The target is the protease inhibitor Inh from Pseudomonas.

Target sequence: MANSLLLLSPAQLAGNWTFYPQDDVDQACTVRLIAENRAFSPEVKCLQAWLGEVPKSWSPTPDGLFLMGNDGTDIVHMNRIEPGHYEVQLGAQRILVMVRANN

Starting binder: MSRRERREYERELERIYKRFIRYKIRQARSKREIIRFLEALLPVVRRAGERRVVRYIERLLRLVRAQ

Backbone model:
Amino acid sequence: MANSLLLLSPAQLAGNWTFYPQDDVDQACTVRLIAENRAFSPEVKCLQAWLGEVPKSWSPTPDGLFLMGNDGTDIVHMNRIEPGHYEVQLGAQRILVMVRANN
Amino acid sequence: MSRRERREYERELERIYKRFIRYKIRQARSKREIIRFLEALLPVVRRAGERRVVRYIERLLRLVRAQ
Repeated sequence: MANSLLLLSPAQLAGNWTFYPQDDVDQACTVRLIAENRAFSPEVKCLQAWLGEVPKSWSPTPDGLFLMGNDGTDIVHMNRIEPGHYEVQLGAQRILVMVRANN
Repeated sequence: MSRRERREYERELERIYKRFIRYKIRQARSKREIIRFLEALLPVVRRAGERRVVRYIERLLRLVRAQ
């Protein structure tokens, strides 16, 4: 269960985020989360390597956000570790990190 | 935002909250964890003004506590 619950608005979560595998920060990819339609900038295609598909939309939740596919099905739930820092375990060995970019 | 767009957005939020609740319940290891989660979530959802989700959580709490 999440340590604290806080539902952020799309406007509060929007902006630039850097995604990388925890064990390989050099593979980092910066993606813009767009508030108006909860979509992504085209850089989101980089996530296919880790997720197996390209997310089409996202939705805030009280302890993170869902990344969702074309028909609205969940791909993963990114869990809030602290403000500006989200993670999800992918399979047995890999953690995908999502941190707010300072640009 | 049109009235139709606002209603669609509100229905989507309700769906996402329910999906999130089901996701967290599937991860719970005990009835006690489910109850603690739902009780912690109530004030968050009340502040968000999601009355249908509040009722849904309250119904879930009654069901889980009755088991």

Every structure and outcome below is a computed prediction, and no affinity has been measured.

## Mutant 1: Tyr9Leu

Tyr9, in the binder's first helix, only grazes the target's Pro10. As far as predicted binding goes, Tyr9Leu is neutral. Leucine makes no steady contact, and the ring probably had little to lose. The starting design remains the reference, the best design so far.

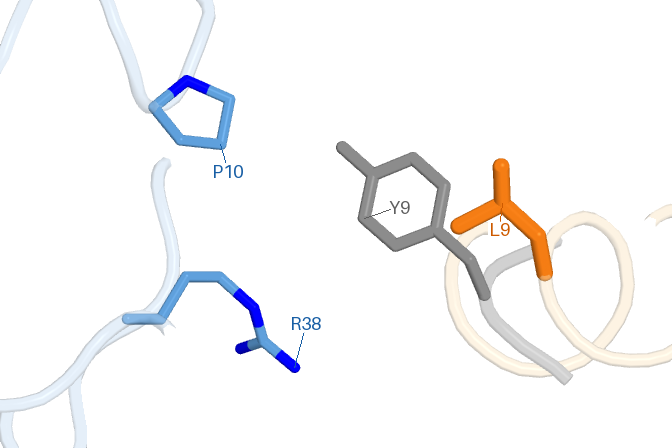
Tyr9Leu near target Pro10 and Arg38, with the old side chain gray, the new one orange and target residues blue. Here and below, any dashes link polar atoms that lie close in one sampled model; a bond that most other predictions lack is treated as absent in the text.

## Mutant 2: Glu12Asp

Glu12, in helix 1, forms a salt bridge with the target's Arg38. If the binder undergoes Glu12Asp, its complex is expected to form more readily. Aspartate keeps the bridge, and binder Tyr9 now rests against target Pro10. The shorter acid may let the helix sit closer. This mutant becomes the reference.

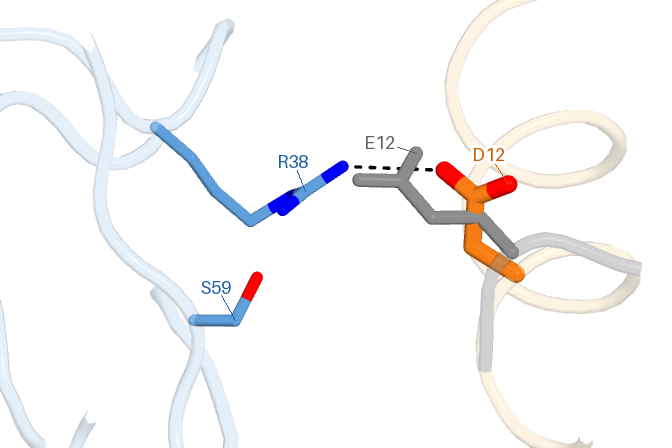
Glu12Asp beside target Arg38 and Ser59.

## Mutant 3: Ile16Leu

Ile16, a turn further along, lies against the target's Ser59. As a result of Ile16Leu, modelled affinity holds. Leucine contacts target Phe66 instead, apparently an even trade between similarly sized hydrophobic residues. Isoleucine stays.

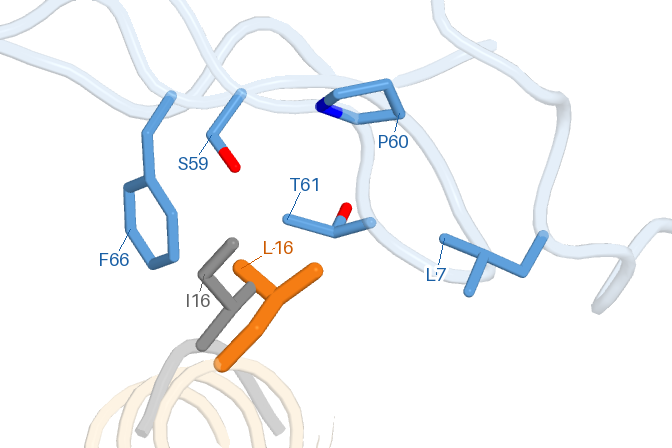
Ile16Leu among target Leu7, Ser59, Pro60, Thr61 and Phe66.

## Mutant 4: Lys24Glu

Lys24, late in helix 1, pairs with the target's Asp63. With Lys24Glu, the binder is predicted to fall far short of the reference. No reliable bound arrangement emerges. The likely cause is that an attraction becomes a repulsion between two acids. Lysine stays.

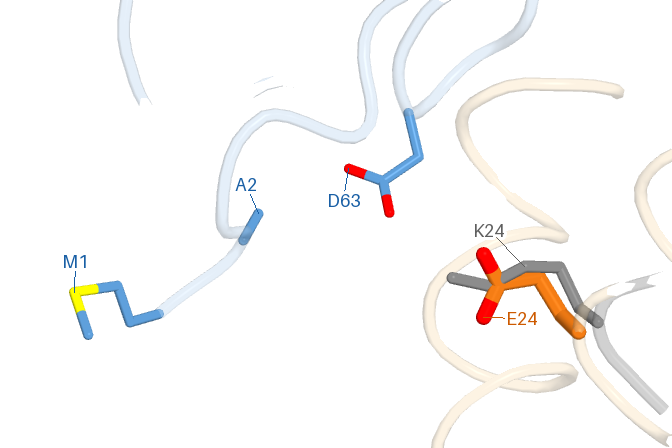
Lys24Glu near target Met1, Ala2 and Asp63.

## Mutant 5: Phe20Trp

Phe20, in helix 1, nestles against the target's Thr61, Pro62, Asp63 and His77. For computed binding, Phe20Trp is beneficial. Tryptophan keeps the first three contacts, reaches target Leu5 and hydrogen-bonds to Asp63. A broader ring with an NH donor seems to suit this partly polar surface, even though binder Ile16 loosens from Ser59 and binder Leu41 from Leu5 and Pro62. Trp20 is carried forward.

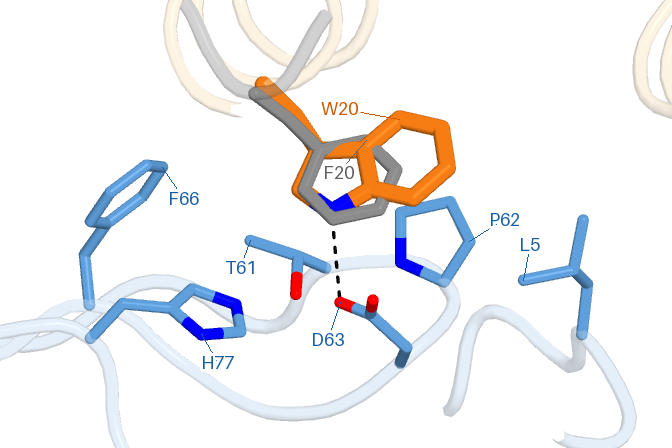
Phe20Trp among target Leu5, Thr61, Pro62, Asp63, Phe66 and His77.

## Mutant 6: Val53Ile

Val53, in helix 3, has no steady target contact. With Val53Ile, the complex is expected to form less readily. Isoleucine makes none either, so the contacts offer no explanation; perhaps the extra methyl crowds the binder's own fold. Valine stays.

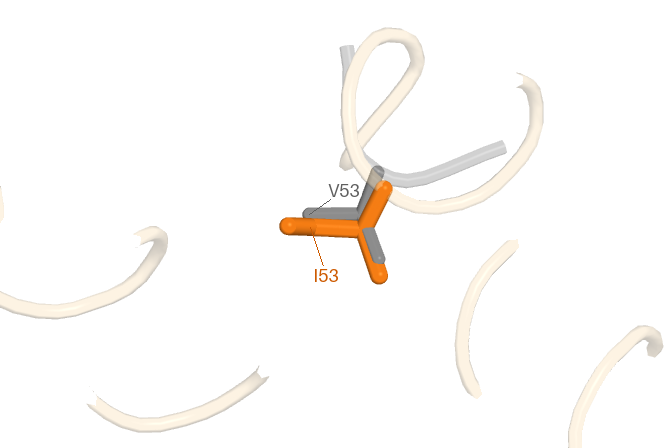
Val53Ile, with no target residue close enough to draw.

## Mutant 7: Glu5Asp, Ile16Lys and Tyr23His

All three sit in helix 1. Glu5 touches the target's like-charged Glu36, Ile16 brushes Ser59 and Pro60, and Tyr23 leans on Phe66 and His77. With these mutations, predicted affinity decreases.

Asp5 has no steady contact, His23 keeps both of tyrosine's partners, and binder Tyr9 leaves target Pro10. Lys16 brings a positive charge close to target Arg38, a plausible culprit, though its effect is not isolated. None is kept.

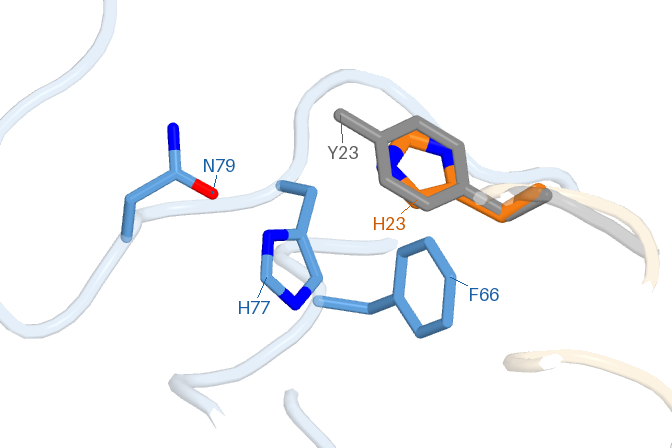
Tyr23His beside target Phe66, His77 and Asn79.

## Mutant 8: Arg51Lys

Arg51, in helix 3, does not engage the target. The Arg51Lys binder performs like the reference in the prediction. Lysine keeps the charge and also stays clear. Binder Glu5 moves away from target Glu36 with no evident benefit, and the reference is unchanged.

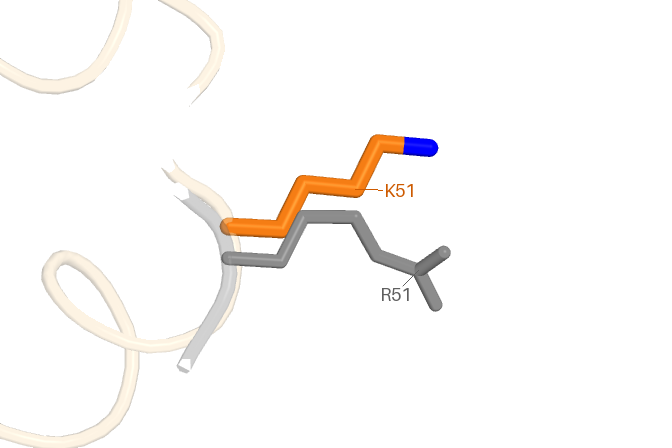
Arg51Lys, with no target residue within drawing range.

## Mutant 9: Ala40Glu, Ala48Gln and Glu50Tyr

Ala40 and Ala48 lie in helix 2 and Glu50 in the following loop, all without steady target contacts. As far as modelled binding goes, the trio is beneficial.

The new residues make no steady contacts either. Binder Glu5 is no longer near the like-charged target Glu36, and binder Tyr9 loses target Pro10, but both shifts also occur in mutants that bring no gain. The contacts leave the improvement unexplained, and no single mutation can take the credit. All three enter the reference.

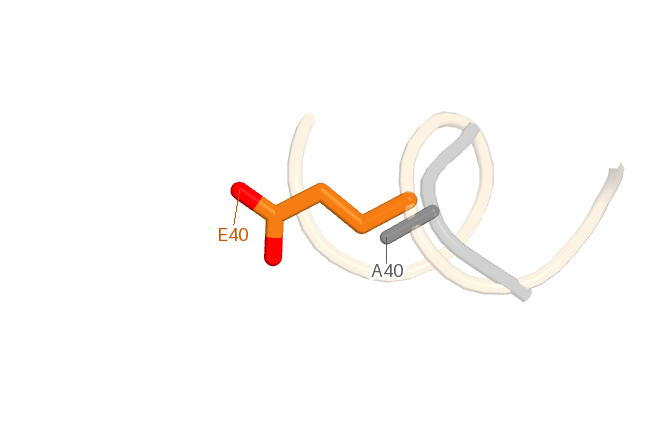
Ala40Glu, with no target residue near enough to show.

## Mutant 10: Trp20Tyr

Trp20 covers the target's Leu5, Thr61, Pro62 and Asp63, and hydrogen-bonds to the last. If the binder undergoes Trp20Tyr, the complex is predicted to form far less readily. Tyrosine keeps a hydrogen bond to Asp63 but, like the original phenylalanine, misses Leu5. That suggests the size and shape of the double ring matter beyond the bond alone. Tryptophan stays.

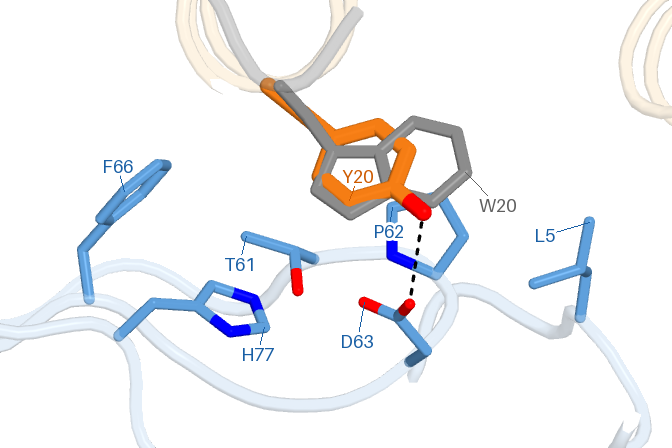
Trp20Tyr among target Leu5, Thr61, Pro62, Asp63, Phe66 and His77.

## Mutant 11: Leu41Ala

Leu41, in helix 2, makes only glancing contact with the target's Leu5. As a result of Leu41Ala, computed affinity drops sharply. Alanine grazes Leu5 too, so target contacts do not account for the loss. Leucine may instead brace the binder's helices in their binding arrangement, and it is retained.

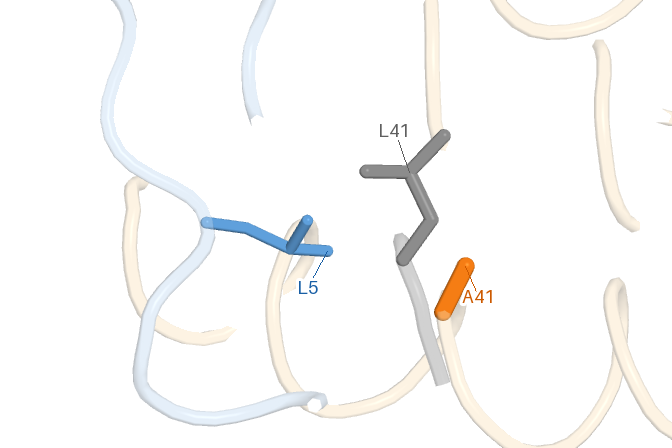
Leu41Ala next to target Leu5.

## Mutant 12: Arg55Glu

Arg55, in helix 3, has no lasting contact with the target. With Arg55Glu, the binder is expected to match the reference. Glutamate has no partner either, so this charge reversal is probably too remote to matter. It is not adopted.

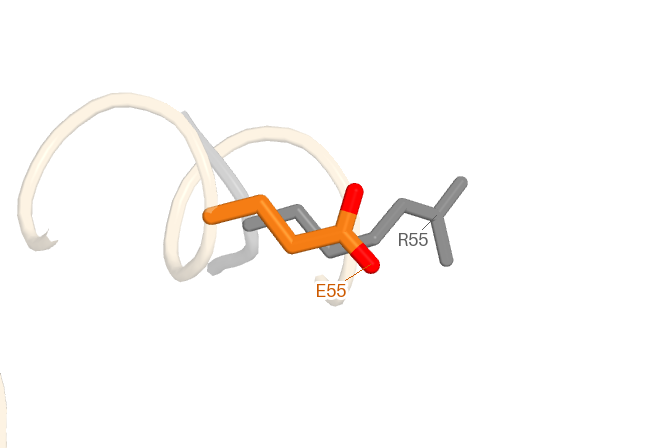
Arg55Glu, with no target residue close enough to appear.

## Mutant 13: Arg15Met, Tyr17Phe and Arg19Lys

In helix 1, Arg15 has no steady contact, while Tyr17 touches the target's Leu7 and Pro62. Arg19 lies along target Phe66 and Met68, hydrogen-bonds to the Gly72 backbone and forms a salt bridge with Asp74. For predicted binding, the combination is detrimental.

Met15 finds no partner, Phe17 loses Leu7, and Lys19 loses Met68 while keeping both polar links. Reduced hydrophobic contact could be responsible, but the three effects cannot be separated. The reference stands.

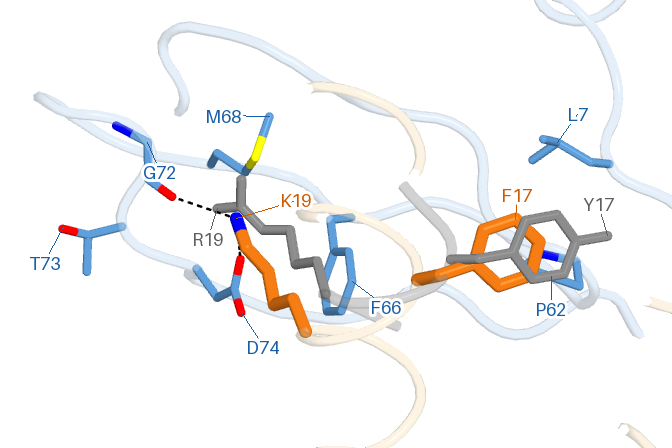
Arg19Lys and Tyr17Phe near target Leu7, Pro62, Phe66, Met68, Gly72, Thr73 and Asp74.

## Mutant 14: Arg15Glu, Ile16Trp and Leu41Lys

Here Arg15 has no steady partner, Ile16 contacts the target's Leu7, and Leu41 skims target Leu5. After these mutations, the complex is expected to form much less readily. The prediction cannot place the binder with any certainty. Tryptophan may be too bulky at 16, and lysine may disrupt the structural role suspected for Leu41, but neither is tested alone. All three are dropped.

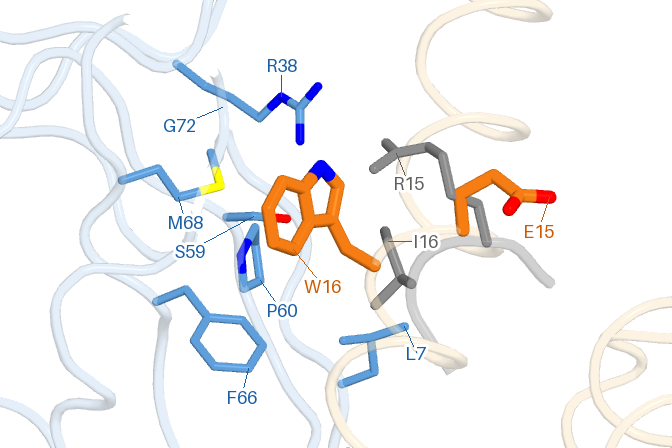
Ile16Trp and Arg15Glu near target Leu7, Arg38, Ser59, Pro60, Phe66, Met68 and Gly72.

## Mutant 15: Arg19Leu

Arg19 touches the target's Phe66 and Met68, with polar links to Asp74 and the Gly72 backbone. As a result of Arg19Leu, modelled affinity increases.

Leucine gives up those links and sits against Phe66 and Asp74. Binder Arg15 takes over the Gly72 hydrogen bond, while binder Tyr9 and Ile16 regain target Pro10 and Ser59. A compact hydrophobic residue may seat the whole helix better, outweighing a salt bridge that has to compete with water. This is the new reference.

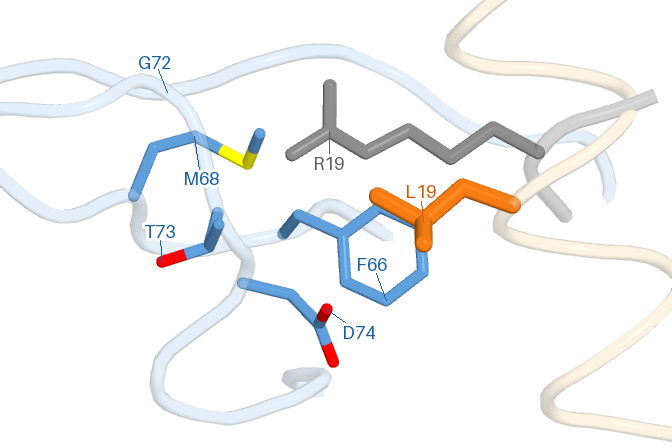
Arg19Leu among target Phe66, Met68, Gly72, Thr73 and Asp74.

## Mutant 16: Arg15Ala

Arg15 now hydrogen-bonds to the backbone of the target's Gly72. The Arg15Ala binder underperforms the reference in the prediction. Alanine has neither the reach nor a side-chain donor and makes no steady contact, suggesting that the inherited bond is useful. Arginine stays.

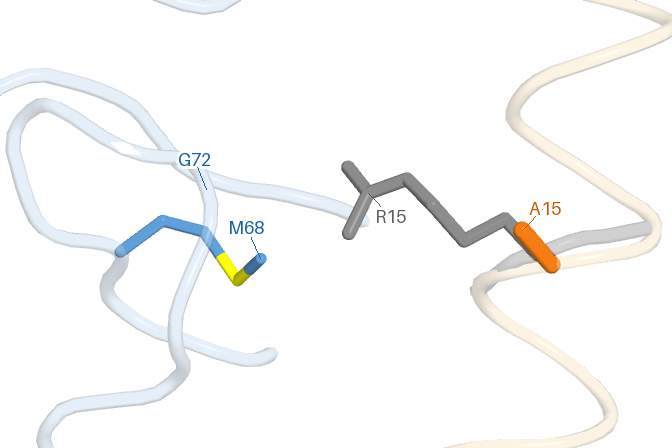
Arg15Ala near target Met68 and Gly72.

## Mutant 17: Lys24Arg

Lys24 still forms its salt bridge with the target's Asp63. As far as computed binding goes, Lys24Arg is neutral. Arginine preserves the bridge and adds a hydrogen bond to target Asn79. Taken with Lys24Glu, this suggests that positive charge is the main requirement. Lysine remains.

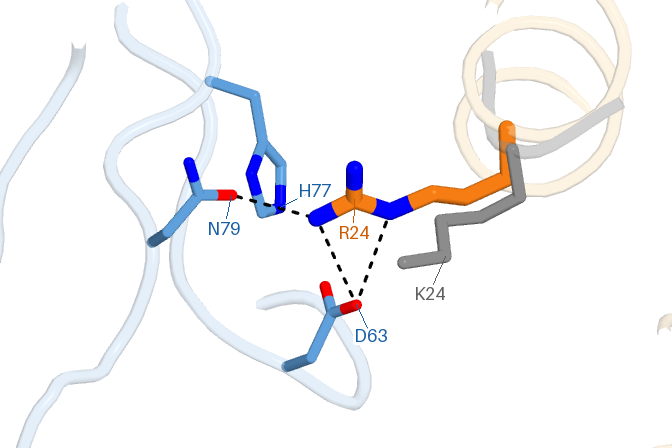
Lys24Arg beside target Asp63, His77 and Asn79.

## Mutant 18: Glu5Met

Glu5, early in helix 1, has no steady target contact in this reference. If the binder undergoes Glu5Met, the complex is expected to form about as readily. Methionine touches target Glu36, but a peripheral contact with a charged residue probably offers little. It is not kept.

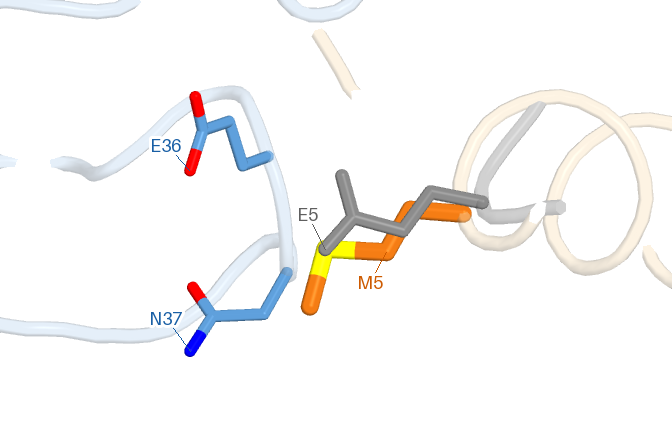
Glu5Met near target Glu36 and Asn37.

## What the target wants

The best design overall is mutant 15, which carries Glu12Asp, Arg19Leu, Phe20Trp, Ala40Glu, Ala48Gln and Glu50Tyr. It is predicted to bind far better than the start, with a confidently modelled interface.

Final binder: MSRRERREYERDLERIYKLWIRYKIRQARSKREIIRFLEELLPVVRRQGYRRVVRYIERLLRLVRAQ

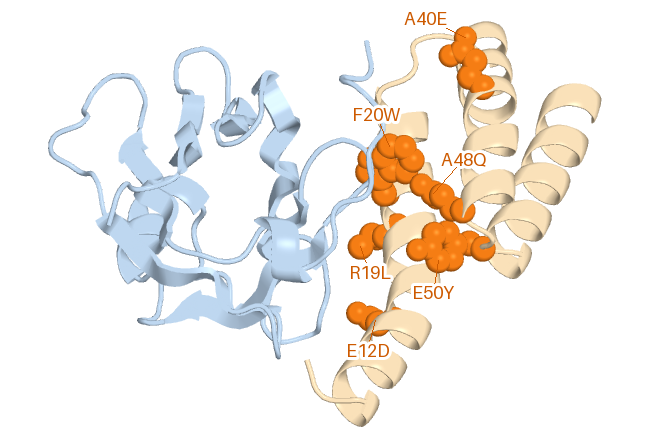
The final complex, with the target pale blue, the binder pale orange and side chains that differ from the start as orange spheres.

The predictions favor an interface carried by binder helix 1, with a hydrophobic middle. Position 20 does best as tryptophan, spanning target Leu5, Thr61, Pro62, Asp63, Phe66 and His77. Position 19 prefers leucine to arginine against Phe66 and Asp74, and 16 accepts isoleucine or leucine near Ser59 and Phe66. Binder Tyr17 covers target Leu7 and Pro62, and binder Tyr23 covers Phe66 and His77, though neither is tested alone. Binder Tyr50 also reaches Leu7 in the final model.

Around that patch, they favor a short acid at 12 for target Arg38, arginine at 15 for the Gly72 backbone, and lysine or arginine at 24 for Asp63. Binder positions 5, 9, 51 and 55 tolerate their individual swaps.

They argue against an acid at 24, a smaller ring at 20 and, less certainly, lysine or tryptophan at 16. Binder Leu41 and Val53 are best left alone, since changing either weakens predicted binding despite little or no target contact.